The target was the toxin CcdB from unclassified Xanthomonadales.

Target sequence, whose residues carry no prefix: MVIRRFDVYRNPEPRSTRSFPYLLVIQSELLDALPTVVVVPLVRTSMLGGRPAERLNPELIVDGEKVYMLTQQLGAVSIKSLTKYLSNLDAARDVITLALDFLFTGI

Starting antibody Fv, with heavy (H:) and light (L:) chains each numbered sequentially: VH: EVQLVESGGGLVQPGGSLRLSCAASGFTLSSYWIHWVRQAPGKGLEWVAKIHSGRDLKYYADSVKGRFTISADTSKNTAYLQMNSLRAEDTAVYYCSRYPLTVSSANLGYWGQGTLVTVSS VL: DIQMTQSPSSLSASVGDRVTITCRASQDIYEALAWYQQKPGKAPKLLIYSADSLQSGVPSRFSGSRSGTDFTLTISSLQPEDFATYYCQQSSEFAPLTFGQGTKVEIK

This is the structural model for those sequences.
Amino acid sequence: MVIRRFDVYRNPEPRSTRSFPYLLVIQSELLDALPTVVVVPLVRTSMLGGRPAERLNPELIVDGEKVYMLTQQLGAVSIKSLTKYLSNLDAARDVITLALDFLFTGI
Amino acid sequence: EVQLVESGGGLVQPGGSLRLSCAASGFTLSSYWIHWVRQAPGKGLEWVAKIHSGRDLKYYADSVKGRFTISADTSKNTAYLQMNSLRAEDTAVYYCSRYPLTVSSANLGYWGQGTLVTVSS
Amino acid sequence: DIQMTQSPSSLSASVGDRVTITCRASQDIYEALAWYQQKPGKAPKLLIYSADSLQSGVPSRFSGSRSGTDFTLTISSLQPEDFATYYCQQSSEFAPLTFGQGTKVEIK
Repeated sequence: MVIRRFDVYRNPEPRSTRSFPYLLVIQSELLDALPTVVVVPLVRTSMLGGRPAERLNPELIVDGEKVYMLTQQLGAVSIKSLTKYLSNLDAARDVITLALDFLFTGI
Repeated sequence: EVQLVESGGGLVQPGGSLRLSCAASGFTLSSYWIHWVRQAPGKGLEWVAKIHSGRDLKYYADSVKGRFTISADTSKNTAYLQMNSLRAEDTAVYYCSRYPLTVSSANLGYWGQGTLVTVSS
Repeated sequence: DIQMTQSPSSLSASVGDRVTITCRASQDIYEALAWYQQKPGKAPKLLIYSADSLQSGVPSRFSGSRSGTDFTLTISSLQPEDFATYYCQQSSEFAPLTFGQGTKVEIK
């Protein structure tokens, strides 16, 4: 399986794709024996119900589109469901990591 | 500095073949999507194909499926467009472009200078 | 396939004019729209991404906006170097990506 940390895939679930068009992989490649992978939804500006939290919900760019990392709504998906690879956001690792740290530690 | 340089264009007869090259420098080609976009003389832009060589993914416009093949050689940091069964309507300037989409939005939309393909008897 | 209908196909304007170019998508593409400038014999140059975000190095007289499936590129005060052809492009579809037909901006 060639899923890497910080890969972005299109959300495969039709019912939620309008709200959560993209999924960001935050799980380490070292855990590649697992049948699931932990992801964070990336949402469009038009789908935000309010103002994004500055550190928790950073702005990212996917295929030239501005999206927000909805860190607090992370979850697991089947690896087999991730087929439409878009990009890898390793260049934004500092911003992504700060959001995850804030989610888990509050700092 | 990120650069893309196309080459391999020229004059070819209908039904002929041609291979275009897109030489990349300043970045690792296999880490990004590379697109081919063409522009017929006096016409607009038409997307042709894209490749992510690091993930072994390739996609084509319907107008070129079965005739064109996109590929890459990572050791040469170069993408290729093999064009077979060429038709007059394939006459265009062919551009390659990088679409890396990063938090650093200042680096979107790199394009080469283009290479002219003329399909004529 | 998502079709992008661009208007007008051409326009004539004077230096200092406010110029507006529109692009309509055949279906909702959200903010996945870019604007390009192309001068004769040159590759396209990215101006606006994500509908309204200015690319680095592009003058602030360029701006983009969205209303539903209608997108607008505005040049607030046209300069001599702005006479070119402009294209919109959607990337909402995984494949294919599609462009508008182009708008040629000419000197009056």

All structures and outcomes here were computed predictions about the binding interface, not measurements.

The first mutant, H:serine 104 to glycine with L:phenylalanine 94 to tyrosine, was expected to strengthen the complex. Position H:104 in CDR-H3 made no lasting contact either way. In CDR-L3, L:Tyr94 still lay against Arg10, Lys84 and Leu86, and added packing on Tyr85 and a hydrogen bond to its backbone. The new hydroxyl was a plausible cause, though untested alone. Both edits were carried forward as the baseline.

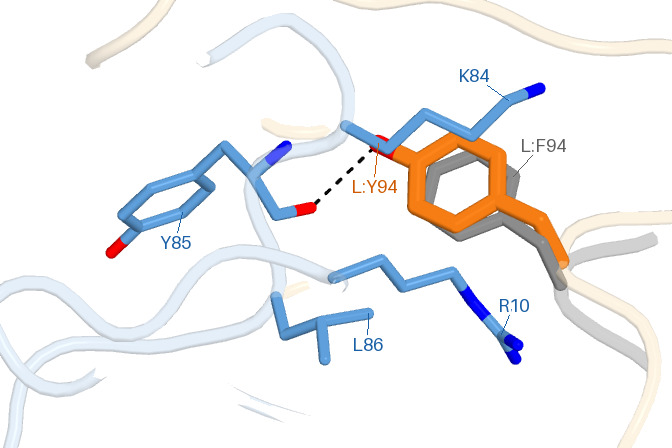
L:phenylalanine 94 to tyrosine beside Arg10, Lys84, Tyr85 and Leu86, with the old side chain gray, the new orange and target residues blue. In every panel, a dashed line is a polar contact in that particular model; the text goes by what most predictions agree on, which may be fewer bonds.

With L:tyrosine 49 to glutamate and L:serine 91 to lysine, predicted binding deteriorated. Framework residue L:49 traded glancing contacts for packing on Gly64, while L:Lys91 lost the serine's hydrogen bond to the Asp63 backbone. L:Ser50 also lost its bonds to Gly64 and Lys66, losses that apparently outweighed a new bond from L:Glu31 to Ser46.

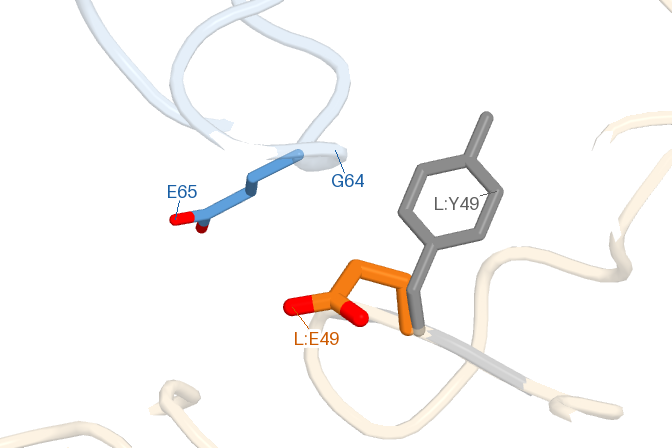
L:tyrosine 49 to glutamate near Gly64 and Glu65, with the old binder laid onto the new pose.

The computed effect of H:valine 103 to serine with L:alanine 32 to glycine was neutral. In CDR-H3, packing on Leu60, Ile61 and Ala92 gave way to hydrogen bonds with the Ile61 backbone, perhaps an even exchange. Position L:32 only brushed Glu65 in either form. The baseline was kept.

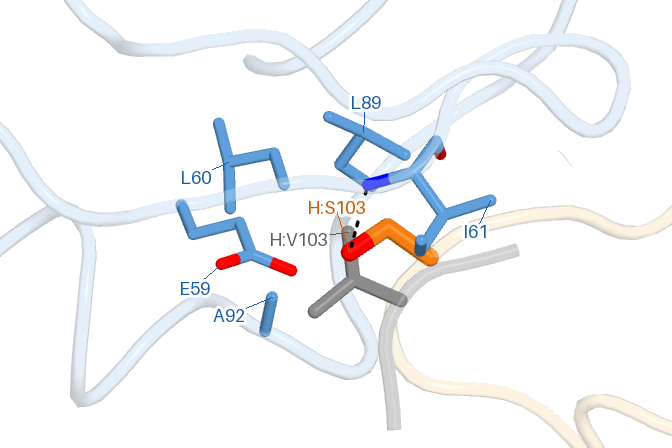
H:valine 103 to serine near Leu60, Ile61 and Ala92.

H:histidine 52 to tyrosine with L:serine 53 to glycine produced much looser predicted binding. H:His52 in CDR-H2 had rested on Tyr85, and L:Ser53 in CDR-L2 had hydrogen-bonded to Lys66. The mutant could not be placed reliably, so crowding by the larger ring and loss of the serine hydroxyl remained conjectures.

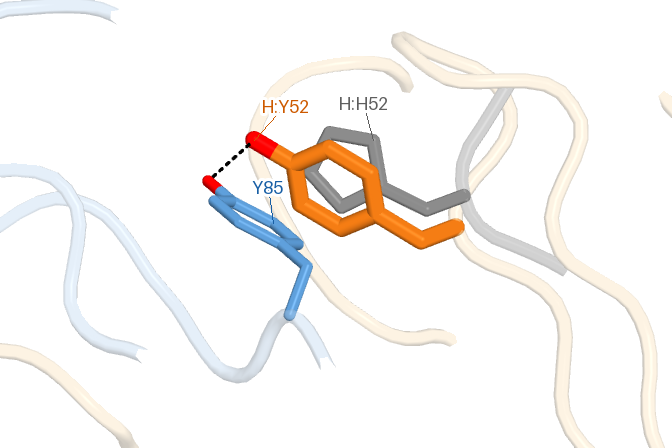
H:histidine 52 to tyrosine beside Tyr85.

Modelling suggested that the mutant combining H:tryptophan 33 to phenylalanine and H:valine 103 to tyrosine might well bind less tightly than the baseline. In CDR-H1, H:Phe33 still touched Tyr85 but lacked the indole NH needed to bond with the Leu86 backbone. H:Tyr103 kept Leu60 and Ala92 but lost Ile61.

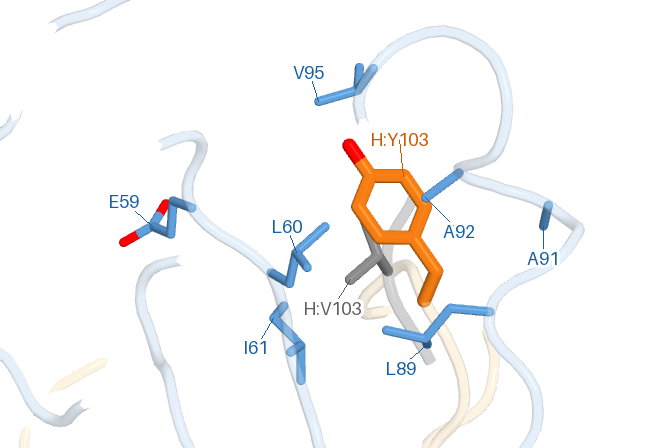
H:valine 103 to tyrosine near Leu60, Ile61 and Ala92.

H:tryptophan 33 to isoleucine with L:tyrosine 94 to tryptophan was expected to weaken the complex greatly. No dependable binding arrangement emerged. The original residues had hydrogen-bonded to the backbone at Leu86 and Tyr85, respectively. Isoleucine had no side-chain donor, and tryptophan may have held its own in the wrong place.

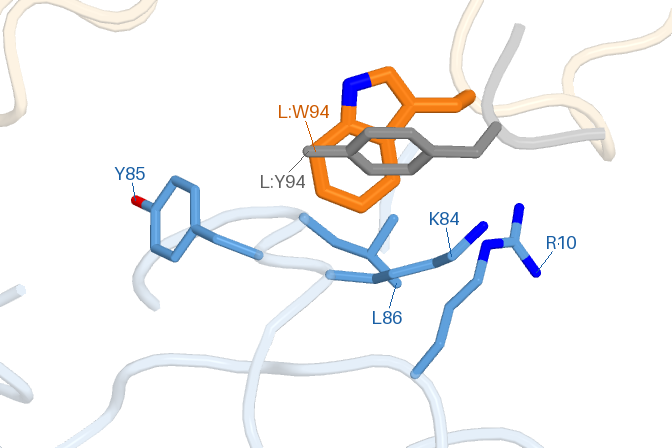
L:tyrosine 94 to tryptophan beside Arg10, Lys84, Tyr85 and Leu86.

With H:leucine 57 to valine and L:tyrosine 94 to serine, modelled binding declined. The shorter H:Val57 in CDR-H2 no longer reached Tyr85. L:Ser94 bonded to Arg10 but gave up the ring's packing and its bond to Tyr85, suggesting that a hydroxyl without the ring's reach was insufficient.

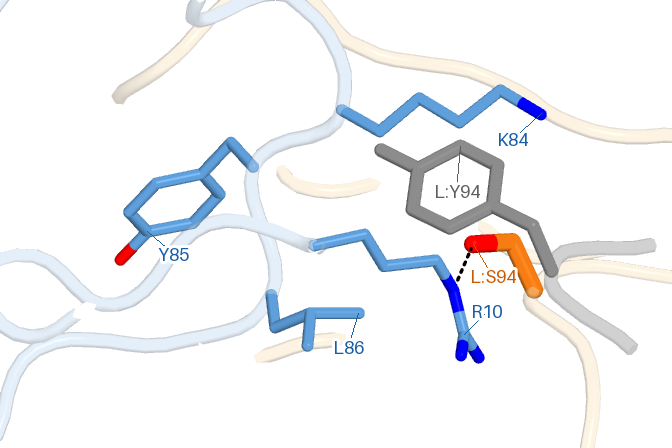
L:tyrosine 94 to serine beside Arg10, Lys84, Tyr85 and Leu86.

The predicted effect of H:valine 103 to phenylalanine with L:serine 53 to glutamate was a reduction in binding. H:Phe103 exchanged contact with Ile61 for Val95. L:Glu53 formed a salt bridge with Lys66, but L:Asp52 lost its own. The added charge also sat close to Glu59, where it was probably repelled.

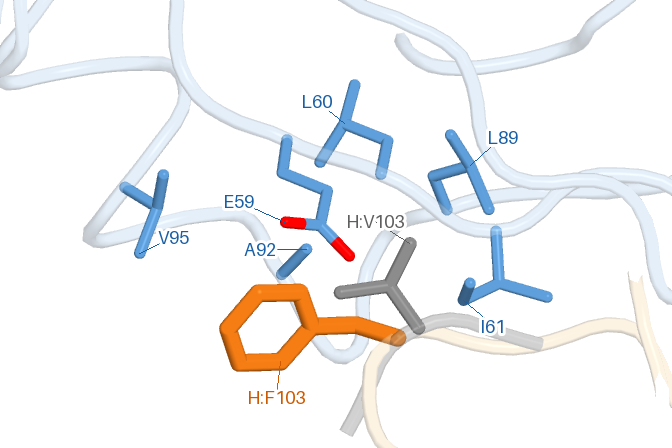
H:valine 103 to phenylalanine near Leu60, Ile61, Ala92 and Val95.

L:tyrosine 30 to tryptophan with L:serine 50 to glycine gave looser computed binding. In CDR-L1, the larger ring lay against Arg18 and Arg44 as before. In CDR-L2, L:Gly50 kept the backbone bond to Gly64 but lost its packing on Glu65 and Lys66 and its bond to the Lys66 backbone, making it the likelier cause.

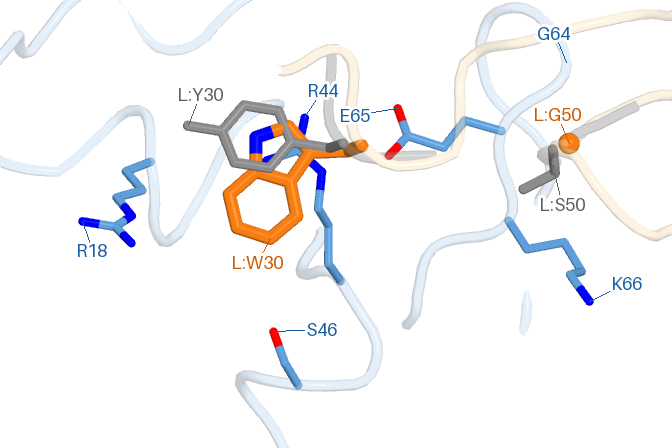
L:tyrosine 30 to tryptophan and L:serine 50 to glycine near Arg18, Arg44, Gly64, Glu65 and Lys66.

The mutant pairing L:alanine 32 to histidine with L:tyrosine 49 to asparagine was predicted to bind far less tightly. Both positions had made only slight contact. Now L:His32 bonded to Glu65 and L:Asn49 to the Asp63 backbone, but L:Ser50 lost its bonds to Gly64 and Lys66. The new hydrogen bonds may have come at the price of the existing fit.

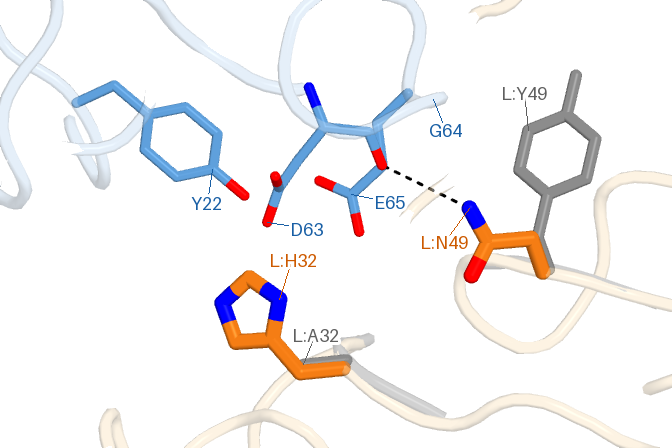
L:alanine 32 to histidine and L:tyrosine 49 to asparagine near Asp63, Gly64 and Glu65, with the old binder laid onto the new pose.

H:arginine 55 to isoleucine with L:aspartate 52 to glutamate was expected to weaken the complex sharply. H:Ile55 in CDR-H2 escaped the like charge of Arg4 and still touched Tyr85, but lost the salt bridge to Asp7. L:Glu52 lost the bridge to Lys66 despite keeping its charge, so length probably mattered. H:Leu57 also left Tyr85.

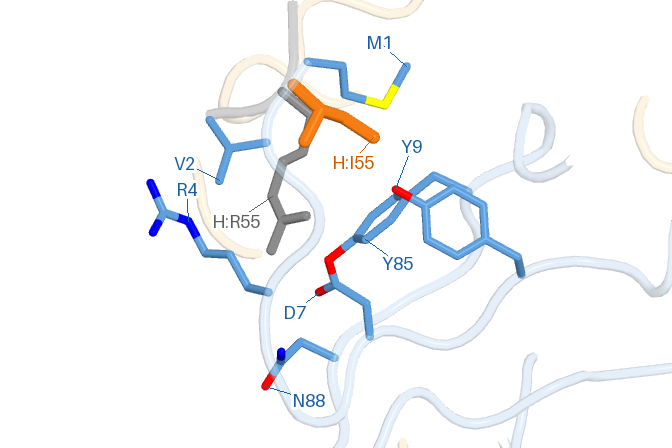
H:arginine 55 to isoleucine near Arg4, Asp7 and Tyr85.

With L:tyrosine 30 to isoleucine and L:aspartate 52 to serine, predicted binding fell. L:Ile30 still met Arg18 and Arg44, but the uncharged L:Ser52 could not pair with Lys66. L:Ser50 lost its packing too, and L:Arg66 came near Arg18, a potentially repulsive pairing.

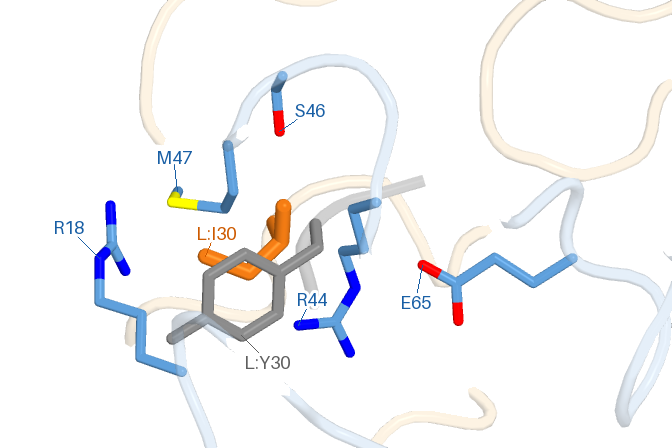
L:tyrosine 30 to isoleucine near Arg18 and Arg44.

The modelled effect of H:tryptophan 33 to asparagine with L:serine 92 to aspartate was a large reduction in binding. Without a trustworthy structure, the cause stayed uncertain. Asparagine was probably too short to replace the indole at Tyr85 and Leu86. L:Ser92 in CDR-L3 had bonded to Arg10 through its backbone.

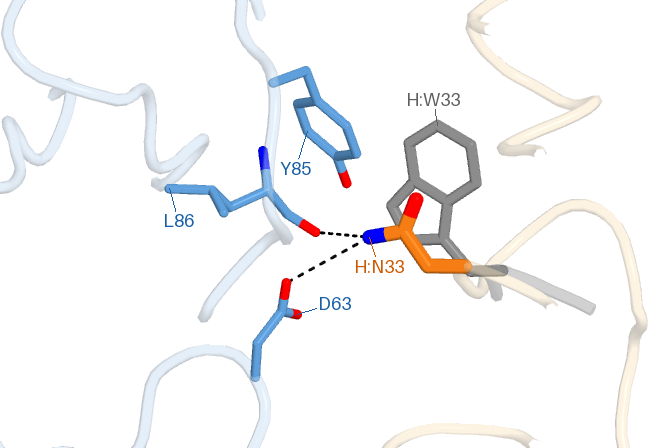
H:tryptophan 33 to asparagine near Tyr85 and Leu86.

H:leucine 101 to glutamate with L:serine 92 to glutamine produced roughly equivalent predicted binding. H:Leu101 in CDR-H3 had only grazed Ile61 through Gly64, so glutamate's lack of contact probably cost little. L:Gln92 kept the bond to Arg10, which used the backbone rather than the side chain. Neither edit was retained.

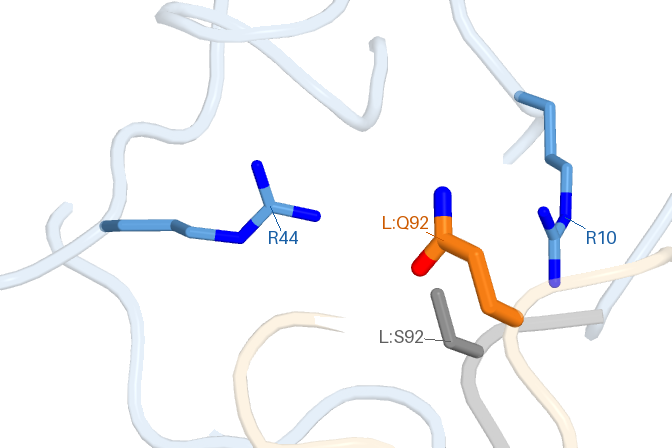
L:serine 92 to glutamine near Arg10 and Arg44.

The mutant carrying L:serine 50 to threonine and L:tyrosine 94 to leucine was computed to bind much less tightly. Its position on the target was unresolved. Threonine's extra methyl may have crowded Gly64 through Lys66, while leucine lacked the hydroxyl for bonding to the Tyr85 backbone.

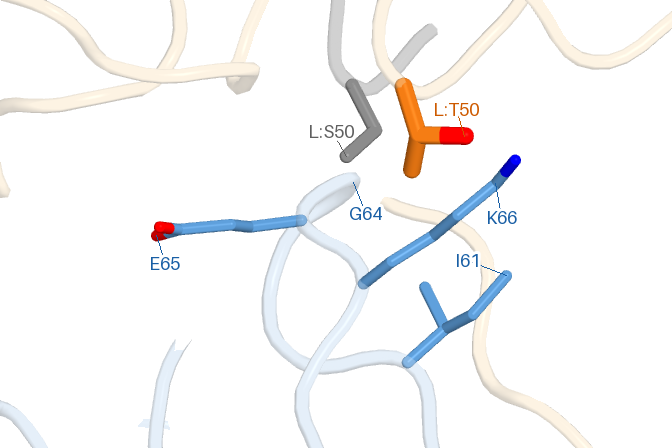
L:serine 50 to threonine near Gly64, Glu65 and Lys66.

L:serine 53 to asparagine with L:tyrosine 94 to phenylalanine was expected to weaken the complex substantially. L:Asn53 still bonded to Lys66, but L:Asp52 lost its salt bridge. Restoring L:Phe94 removed both the packing and the bond at Tyr85. This was consistent with a useful hydroxyl, though the two edits could not be separated.

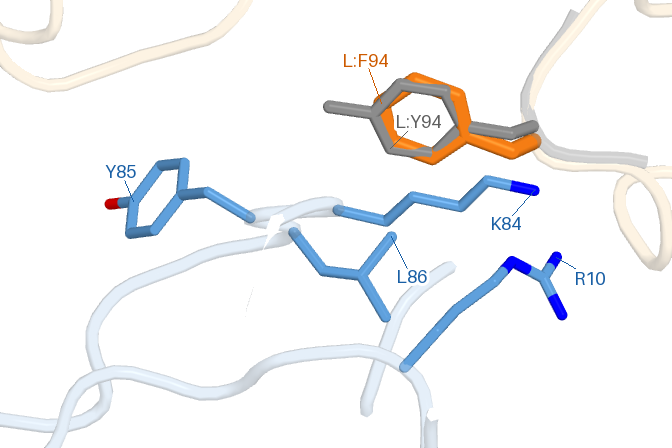
L:tyrosine 94 to phenylalanine beside Arg10, Lys84, Tyr85 and Leu86.

With L:glutamate 31 to serine and L:serine 53 to tyrosine, predicted binding improved. In CDR-L1, L:Ser31 removed a like charge beside Glu65 and bonded to the Lys66 backbone, which L:Ser50 released. L:Tyr53 exchanged the serine's bond to Lys66 for one to Glu59 and packed across Glu59, Ile61 and Lys66. L:Tyr30 and L:Ala32 settled against Glu65. Reduced repulsion and broader packing could both have contributed, and both edits were kept.

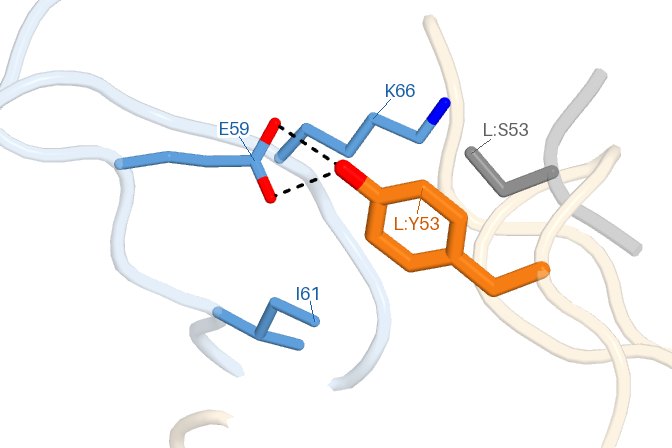
L:serine 53 to tyrosine beside Glu59, Ile61 and Lys66.

This mutant was the best design overall, carrying H:Gly104, L:Ser31, L:Tyr53 and L:Tyr94. Its interface was modelled with confidence, and it was predicted to bind far better than the starting antibody.

Final sequence: VH: EVQLVESGGGLVQPGGSLRLSCAASGFTLSSYWIHWVRQAPGKGLEWVAKIHSGRDLKYYADSVKGRFTISADTSKNTAYLQMNSLRAEDTAVYYCSRYPLTVGSANLGYWGQGTLVTVSS VL: DIQMTQSPSSLSASVGDRVTITCRASQDIYSALAWYQQKPGKAPKLLIYSADYLQSGVPSRFSGSRSGTDFTLTISSLQPEDFATYYCQQSSEYAPLTFGQGTKVEIK

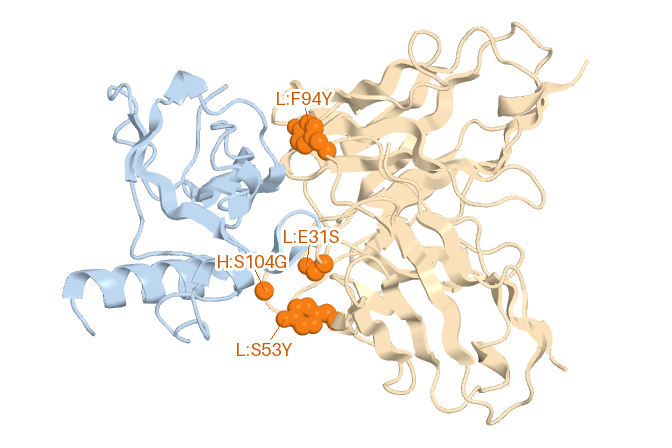
The whole final complex, with the target pale blue, the binder pale orange and side chains that differ from the start as orange spheres.

The predictions favored a binder that held two patches of CcdB, although paired edits left each residue's share uncertain. At Tyr85 and Leu86, they favored large aromatic side chains able to hydrogen-bond to the target backbone, H:Trp33 and L:Tyr94. H:His52 and H:Leu57 supplied packing, and the positive H:Arg55 paired with nearby Asp7.

From Glu59 to Lys66, they favored serines at L:31, L:50 and L:91 for bonding to the backbone, a tyrosine at L:53 for reaching Glu59 and covering Ile61, and the short acidic L:Asp52 for Lys66. Positions H:101 and L:92 appeared more tolerant, and H:103 accepted valine or serine, whereas both mutants with a ring there fared worse. The predictions argued against acidic side chains beside Glu59 or Glu65, removing either salt bridge, and adding contacts that displaced existing bonds to the target backbone.